Engineer: The target is a WXG100 family type VII secretion target from Lapillicoccus, possibly a single domain of it: MGVFAKGMDPAVIDASGDKFNQFKTELIDIANAVTSTVQTIHSNWEGTDASQFVSDWNGKKAQVTAAADTLGQLGQKLKSNAQQQQSTSAG

The starting nanobody, numbered sequentially along its chain, is: QVKLQESGGGLVQPGGSLRLSCASSVPLSRVVIGGWYRQAPGKQRELVAGILFTGSTNYADSVKGRFTISRDDAKNTVFLQMNSLTTEDTAVYYCNAHVLLGTDVPEYWGQGTQVTVSS

Analyst: Nothing here is measured; every structure and outcome comes from computational prediction.

Engineer: Tell me whether S to D at position 56, with H to R at position 98, leaves the nanobody binding better or worse than the starting parent.

Analyst: Worse, by prediction. The parent's S56, in CDR2, hydrogen-bonds to target D56, and its H98, in CDR3, rests against target T37. The variant has no reliable pose. An aspartate facing another aspartate could be repelled, but the two mutations can't be separated.

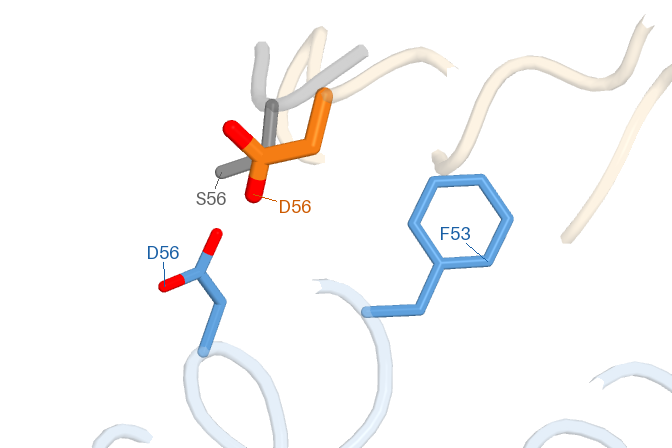
S to D at position 56 near target F53 and D56, with the old side chain gray, the new one orange and target residues blue. In every panel, a dashed line is a polar contact in that particular model; the description keeps to bonds found in a majority of the models.

Engineer: After V to Y at position 105, does binding go down?

Analyst: Yes, predicted binding falls sharply. The parent's V105, in CDR3, sits against A33 on a target helix, and with tyrosine the complex can't be placed confidently. Alanine lets a partner come close to the helix, so a large ring may simply not fit.

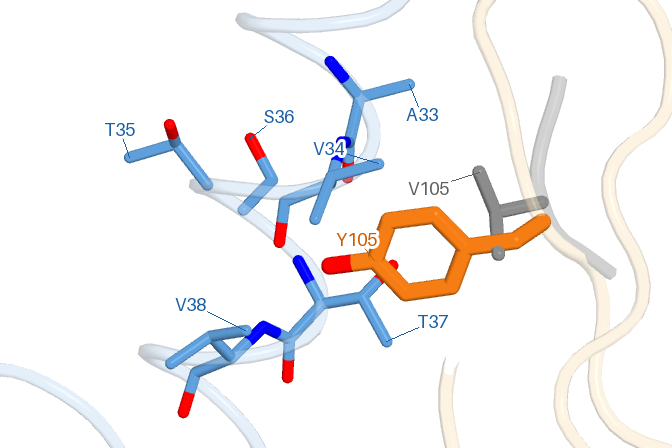
V to Y at position 105, laid onto the parent's pose, beside target A33, V34 and T37.

Engineer: How does S to T at position 56, with D to N at position 104, compare with the parent?

Analyst: It is predicted to outperform it and becomes the new parent. Binder T56 keeps the hydrogen bond to target D56 and now lies against target Q52 and F53, as might be expected from adding a methyl while keeping the hydroxyl. In CDR3, D104 has no stable contact, while N104 sheds the charge and grazes target A33. Either mutation could contribute.

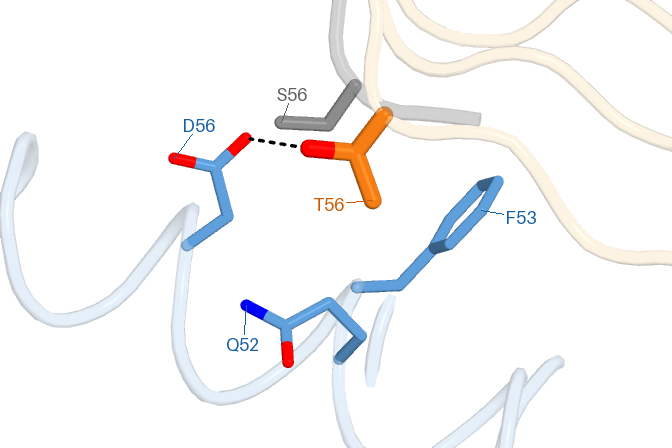
S to T at position 56, with target Q52, F53 and D56.

Engineer: If we swap in H to Q at position 98 and V to F at position 105, does the binder hold on any differently?

Analyst: Yes, its modelled hold is much weaker. In this parent, H98 meets target T37 and I41, and V105 meets target A33 and V34. No trustworthy pose emerges for the variant. Another aromatic ring at 105 fits the crowding idea, though losing the histidine may also matter.

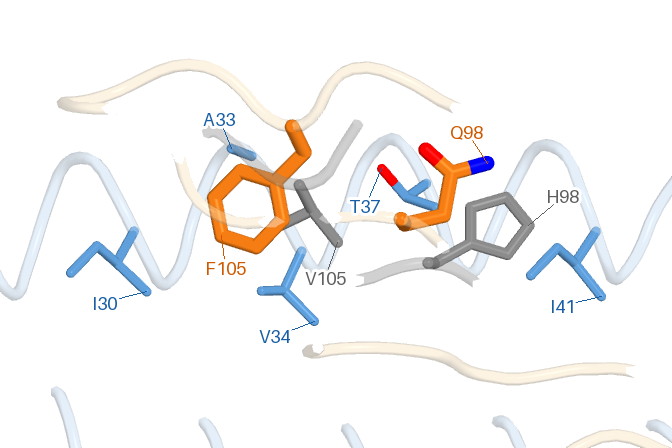
V to F at position 105 and H to Q at position 98, with target A33, V34, T37 and I41.

Engineer: Better or worse with I to V at position 51 and T to E at position 54, both in CDR2?

Analyst: Worse, in the prediction. Binder T54 hydrogen-bonds to target D56 and leans on both D56 and K60. Glutamate makes a salt bridge with K60 but gives up D56, while V51 loses the isoleucine's faint contact with target F53. A hydroxyl may suit this mixed-charge patch better than an acid, but neither mutation is tested alone.

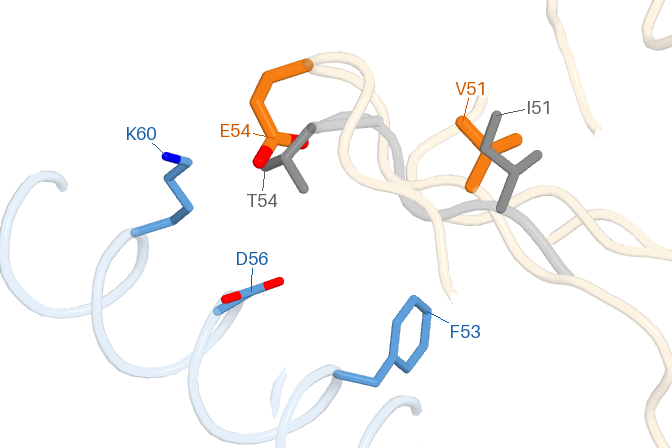
T to E at position 54 and I to V at position 51, with target F53, D56 and K60.

Engineer: Does N to I at position 58 reduce binding?

Analyst: Yes, heavily, according to the model. The parent's N58, in CDR2, nestles among target W45, D49 and F53, where a loop meets a helix. Isoleucine yields no dependable pose. Despite the aromatic neighbours, this spot probably favors a polar amide over a branched hydrophobic group.

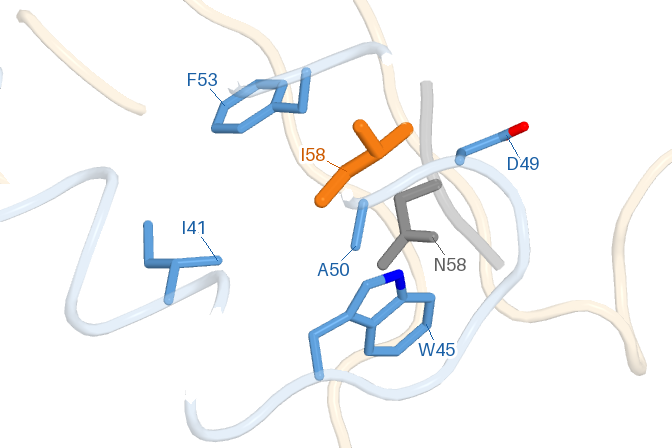
N to I at position 58, with target W45, D49 and F53.

Engineer: Evaluate I to F at position 33, in CDR1.

Analyst: It is predicted to outperform the parent by a wide margin, and we carry it forward. Both side chains touch target I41 and F53, but the ring plausibly fills that hydrophobic patch more fully. The framework's contacts also change: binder Y37 gains a hydrogen bond to target N44, and binder L47 reaches N44 too. The gain comes despite losing the salt bridge from binder K64 to target D49 and the contact of binder H98 with target I41.

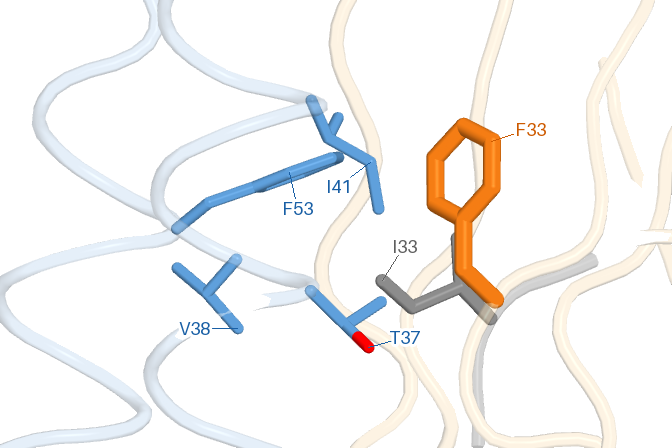
I to F at position 33, with target T37, V38, I41 and F53.

Engineer: Does Y to A at position 59 change the binder's hold?

Analyst: Yes, it is expected to hold on better, so this is the new parent. Tyrosine and alanine at this CDR2 position both just brush target W45 and T48, which doesn't explain the gain. Elsewhere, binder D61 now meets target T48, and binder H98 regains target I41. Removing the ring may let the binder settle differently.

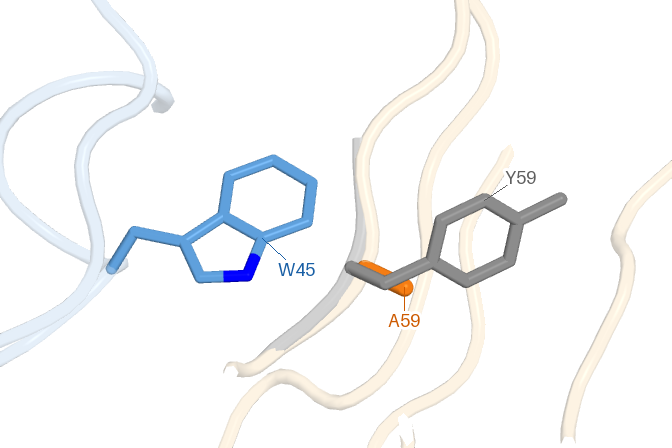
Y to A at position 59, near target W45.

Engineer: Is A to E at position 59 better or worse than that parent?

Analyst: Neither; predicted binding is about equal, and alanine stays. Glutamate skims target W45 and T48 just as alanine does. The position seems peripheral enough to accept a charge, so the earlier benefit may reflect losing tyrosine more than gaining alanine.

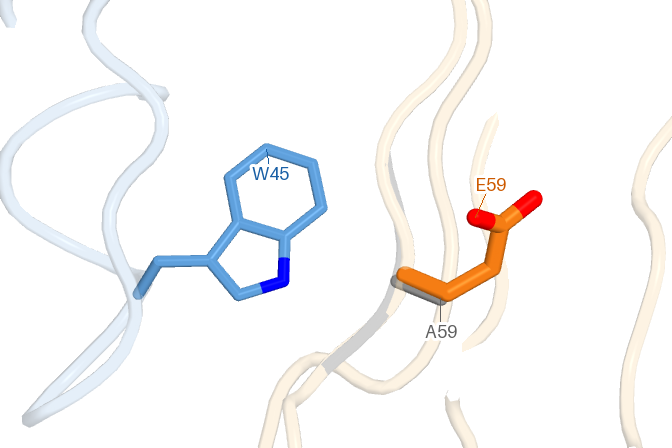
A to E at position 59, near target W45.

Engineer: With T to L at position 56, does binding drop?

Analyst: Yes, the computed binding drops. Leucine still touches target Q52 and F53, and lies against target D56, but cannot hydrogen-bond to it as threonine does. The backbone hydrogen bond between binder T57 and target Q52 also goes. A new contact between binder F53 and target V34 apparently can't make up for these polar links.

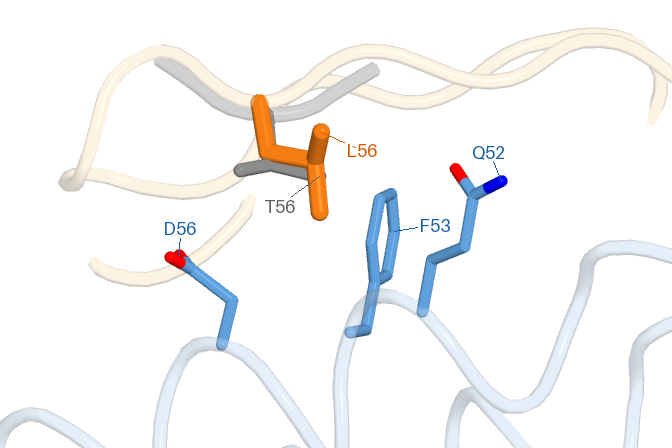
T to L at position 56, with target Q52, F53 and D56.

Engineer: How do F to I at position 33 and T to K at position 56 fare together?

Analyst: They are predicted to underperform the parent badly. Binder F33 now contacts target I41, W45 and F53; isoleucine loses W45 and picks up T37 and V38. The framework lets go of target N44, although the K64 salt bridge returns. Binder K56 lies against target D56 with neither a hydrogen bond nor a salt bridge, and loses target Q52. Undoing the earlier gain at 33 probably hurts, but lysine may share the blame.

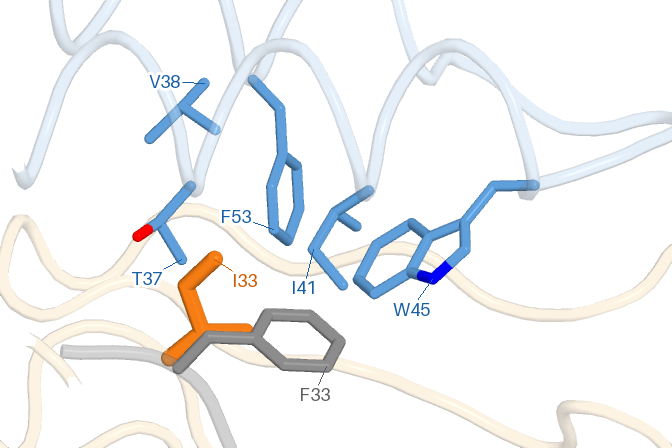
F to I at position 33, with target T37, V38, I41, W45 and F53.

Engineer: If we swap in F to L at position 53, is the hold any different?

Analyst: Not really; the modelled hold is about the same, and the parent stays. In CDR2, leucine rests against target W57 as phenylalanine does, so this contact seems not to require a ring. Binder L52 gains target V38, while binder T57 loses its backbone hydrogen bond to target Q52.

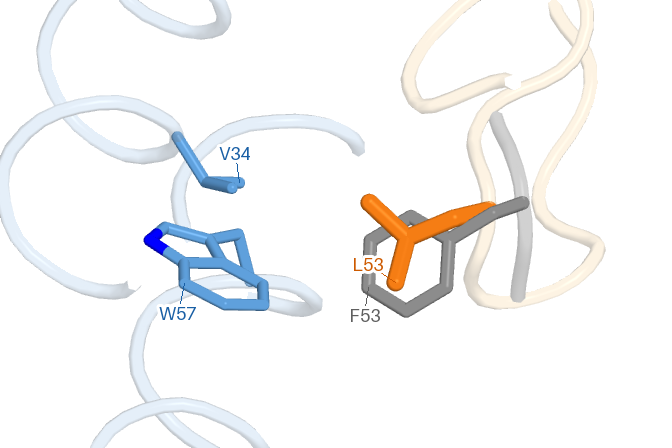
F to L at position 53, with target V34 and W57.

Engineer: Tell me whether F to Y at position 53, with T to G at position 56, is better or worse.

Analyst: Worse, as predicted. Binder Y53 keeps the contact with target W57. Glycine, lacking a side chain, loses threonine's hydrogen bond and only grazes target F53 and D56. Binder T54 also lets go of target D56, and binder T57 of target Q52. That pattern points toward glycine, though tyrosine isn't tested separately.

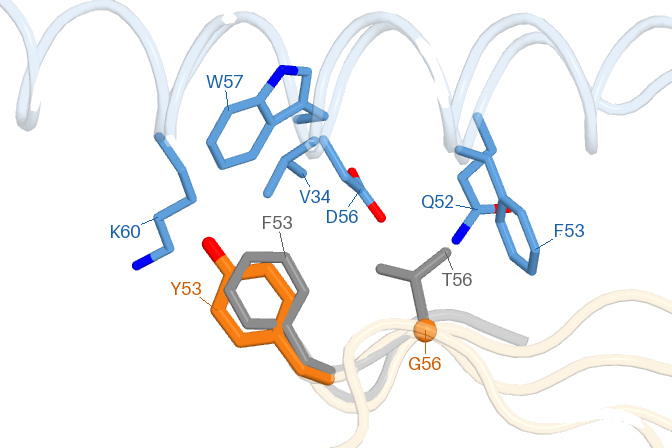
T to G at position 56 and F to Y at position 53, with target Q52, F53, D56 and W57.

Engineer: After L to H at position 52 and T to R at position 54, is binding weaker?

Analyst: Yes, the prediction is far weaker. Binder H52 still touches target F53, but is more polar than the leucine it replaces. Binder R54 loses threonine's hydrogen bond to target D56 and brings a positive charge close to target K60. The framework's contacts with target N44 vanish too. Charge repulsion and a poorer hydrophobic fit are both plausible causes.

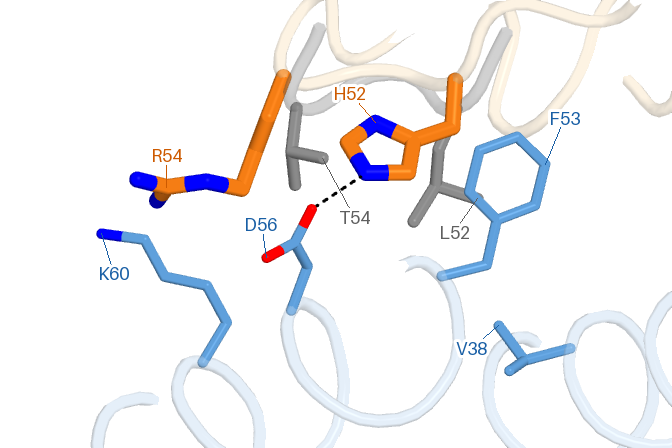
T to R at position 54 and L to H at position 52, with target V38, F53, D56 and K60.

Engineer: Assess F to L at position 53 combined with V to E at position 105.

Analyst: It probably underperforms the parent. Since leucine alone is about neutral, glutamate is the likelier cause. Binder V105 sits against target A33 and T37; E105 touches A33 and V34 and hydrogen-bonds to T37 and the V34 backbone. Yet binder L53 slips off target W57, and binder T103 loses target E26. Those new hydrogen bonds may not repay the cost of placing a charge against a largely nonpolar surface.

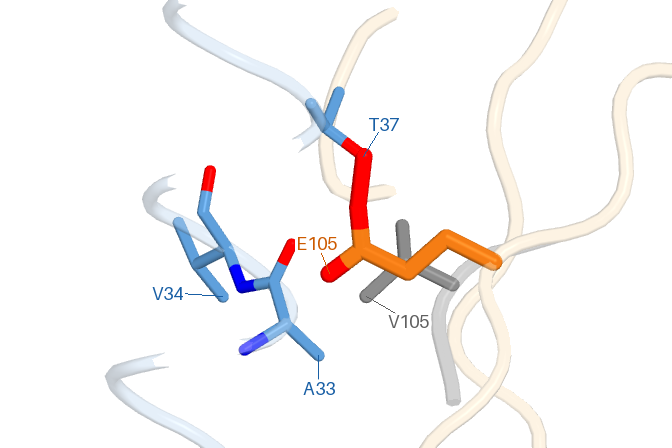
V to E at position 105, with target A33, V34 and T37.

Engineer: Does L to V at position 52 alter the hold?

Analyst: Yes, much of the predicted hold is lost. Valine still touches target F53, but binder T57 loses its backbone hydrogen bond to target Q52, binder N58 loses target A50, and binder D61 loses target T48. The shorter, beta-branched side chain may seat CDR2 differently, loosening the stretch that follows.

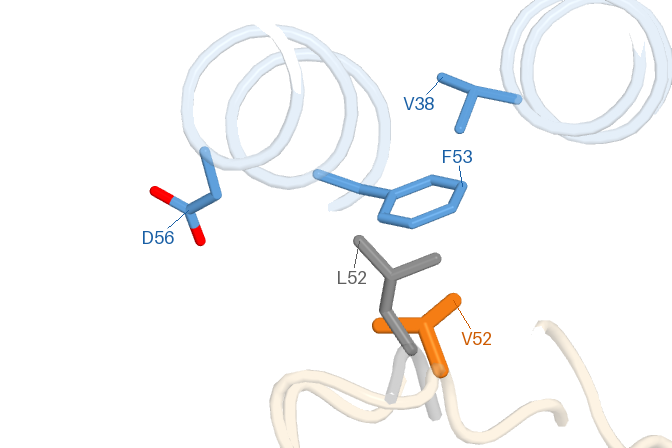
L to V at position 52, with target V38, F53 and D56.

Engineer: Which design is best overall, and what does this target want?

Analyst: The best carries I to F at position 33, S to T at position 56, Y to A at position 59 and D to N at position 104. Its predicted binding is far better than the starting design's, with moderate confidence in the interface.

Its sequence is: QVKLQESGGGLVQPGGSLRLSCASSVPLSRVVFGGWYRQAPGKQRELVAGILFTGTTNAADSVKGRFTISRDDAKNTVFLQMNSLTTEDTAVYYCNAHVLLGTNVPEYWGQGTQVTVSS

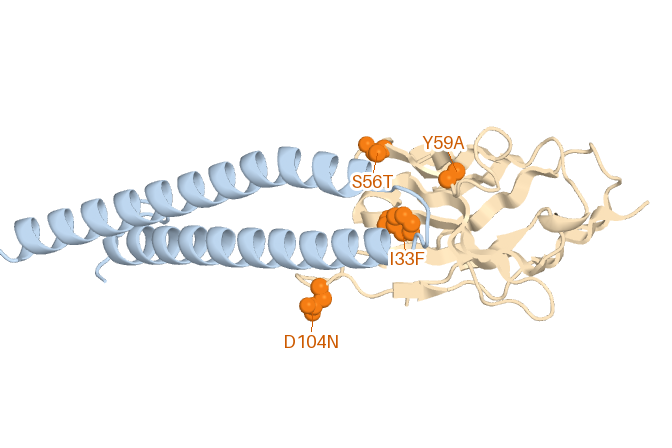
The final complex, with the target pale blue, the binder pale orange and side chains that differ from the start as orange spheres.

Analyst: The predictions favor a well-fitted hydrophobic centre: phenylalanine at binder position 33 against target I41, W45 and F53, and leucine at 52 against target F53. Position 53 can meet target W57 with phenylalanine or leucine.

Around that centre, they favor small, neutral polar side chains: threonines at binder positions 54 and 56, hydrogen-bonding to target D56, and asparagine at 58, hydrogen-bonding to the backbone of target D49. Framework Y37 and L47 engage target N44, and position 59 does better with alanine or glutamate than with tyrosine. CDR3 follows the target helix from E26 to I41 with H98, L100, T103 and a compact V105.

They disfavor valine at binder position 52, leucine at 56, isoleucine at 58, and a ring or an acid at 105. Charges at 54 or 56 and replacements for H98 also look unpromising, though these appear only alongside other mutations.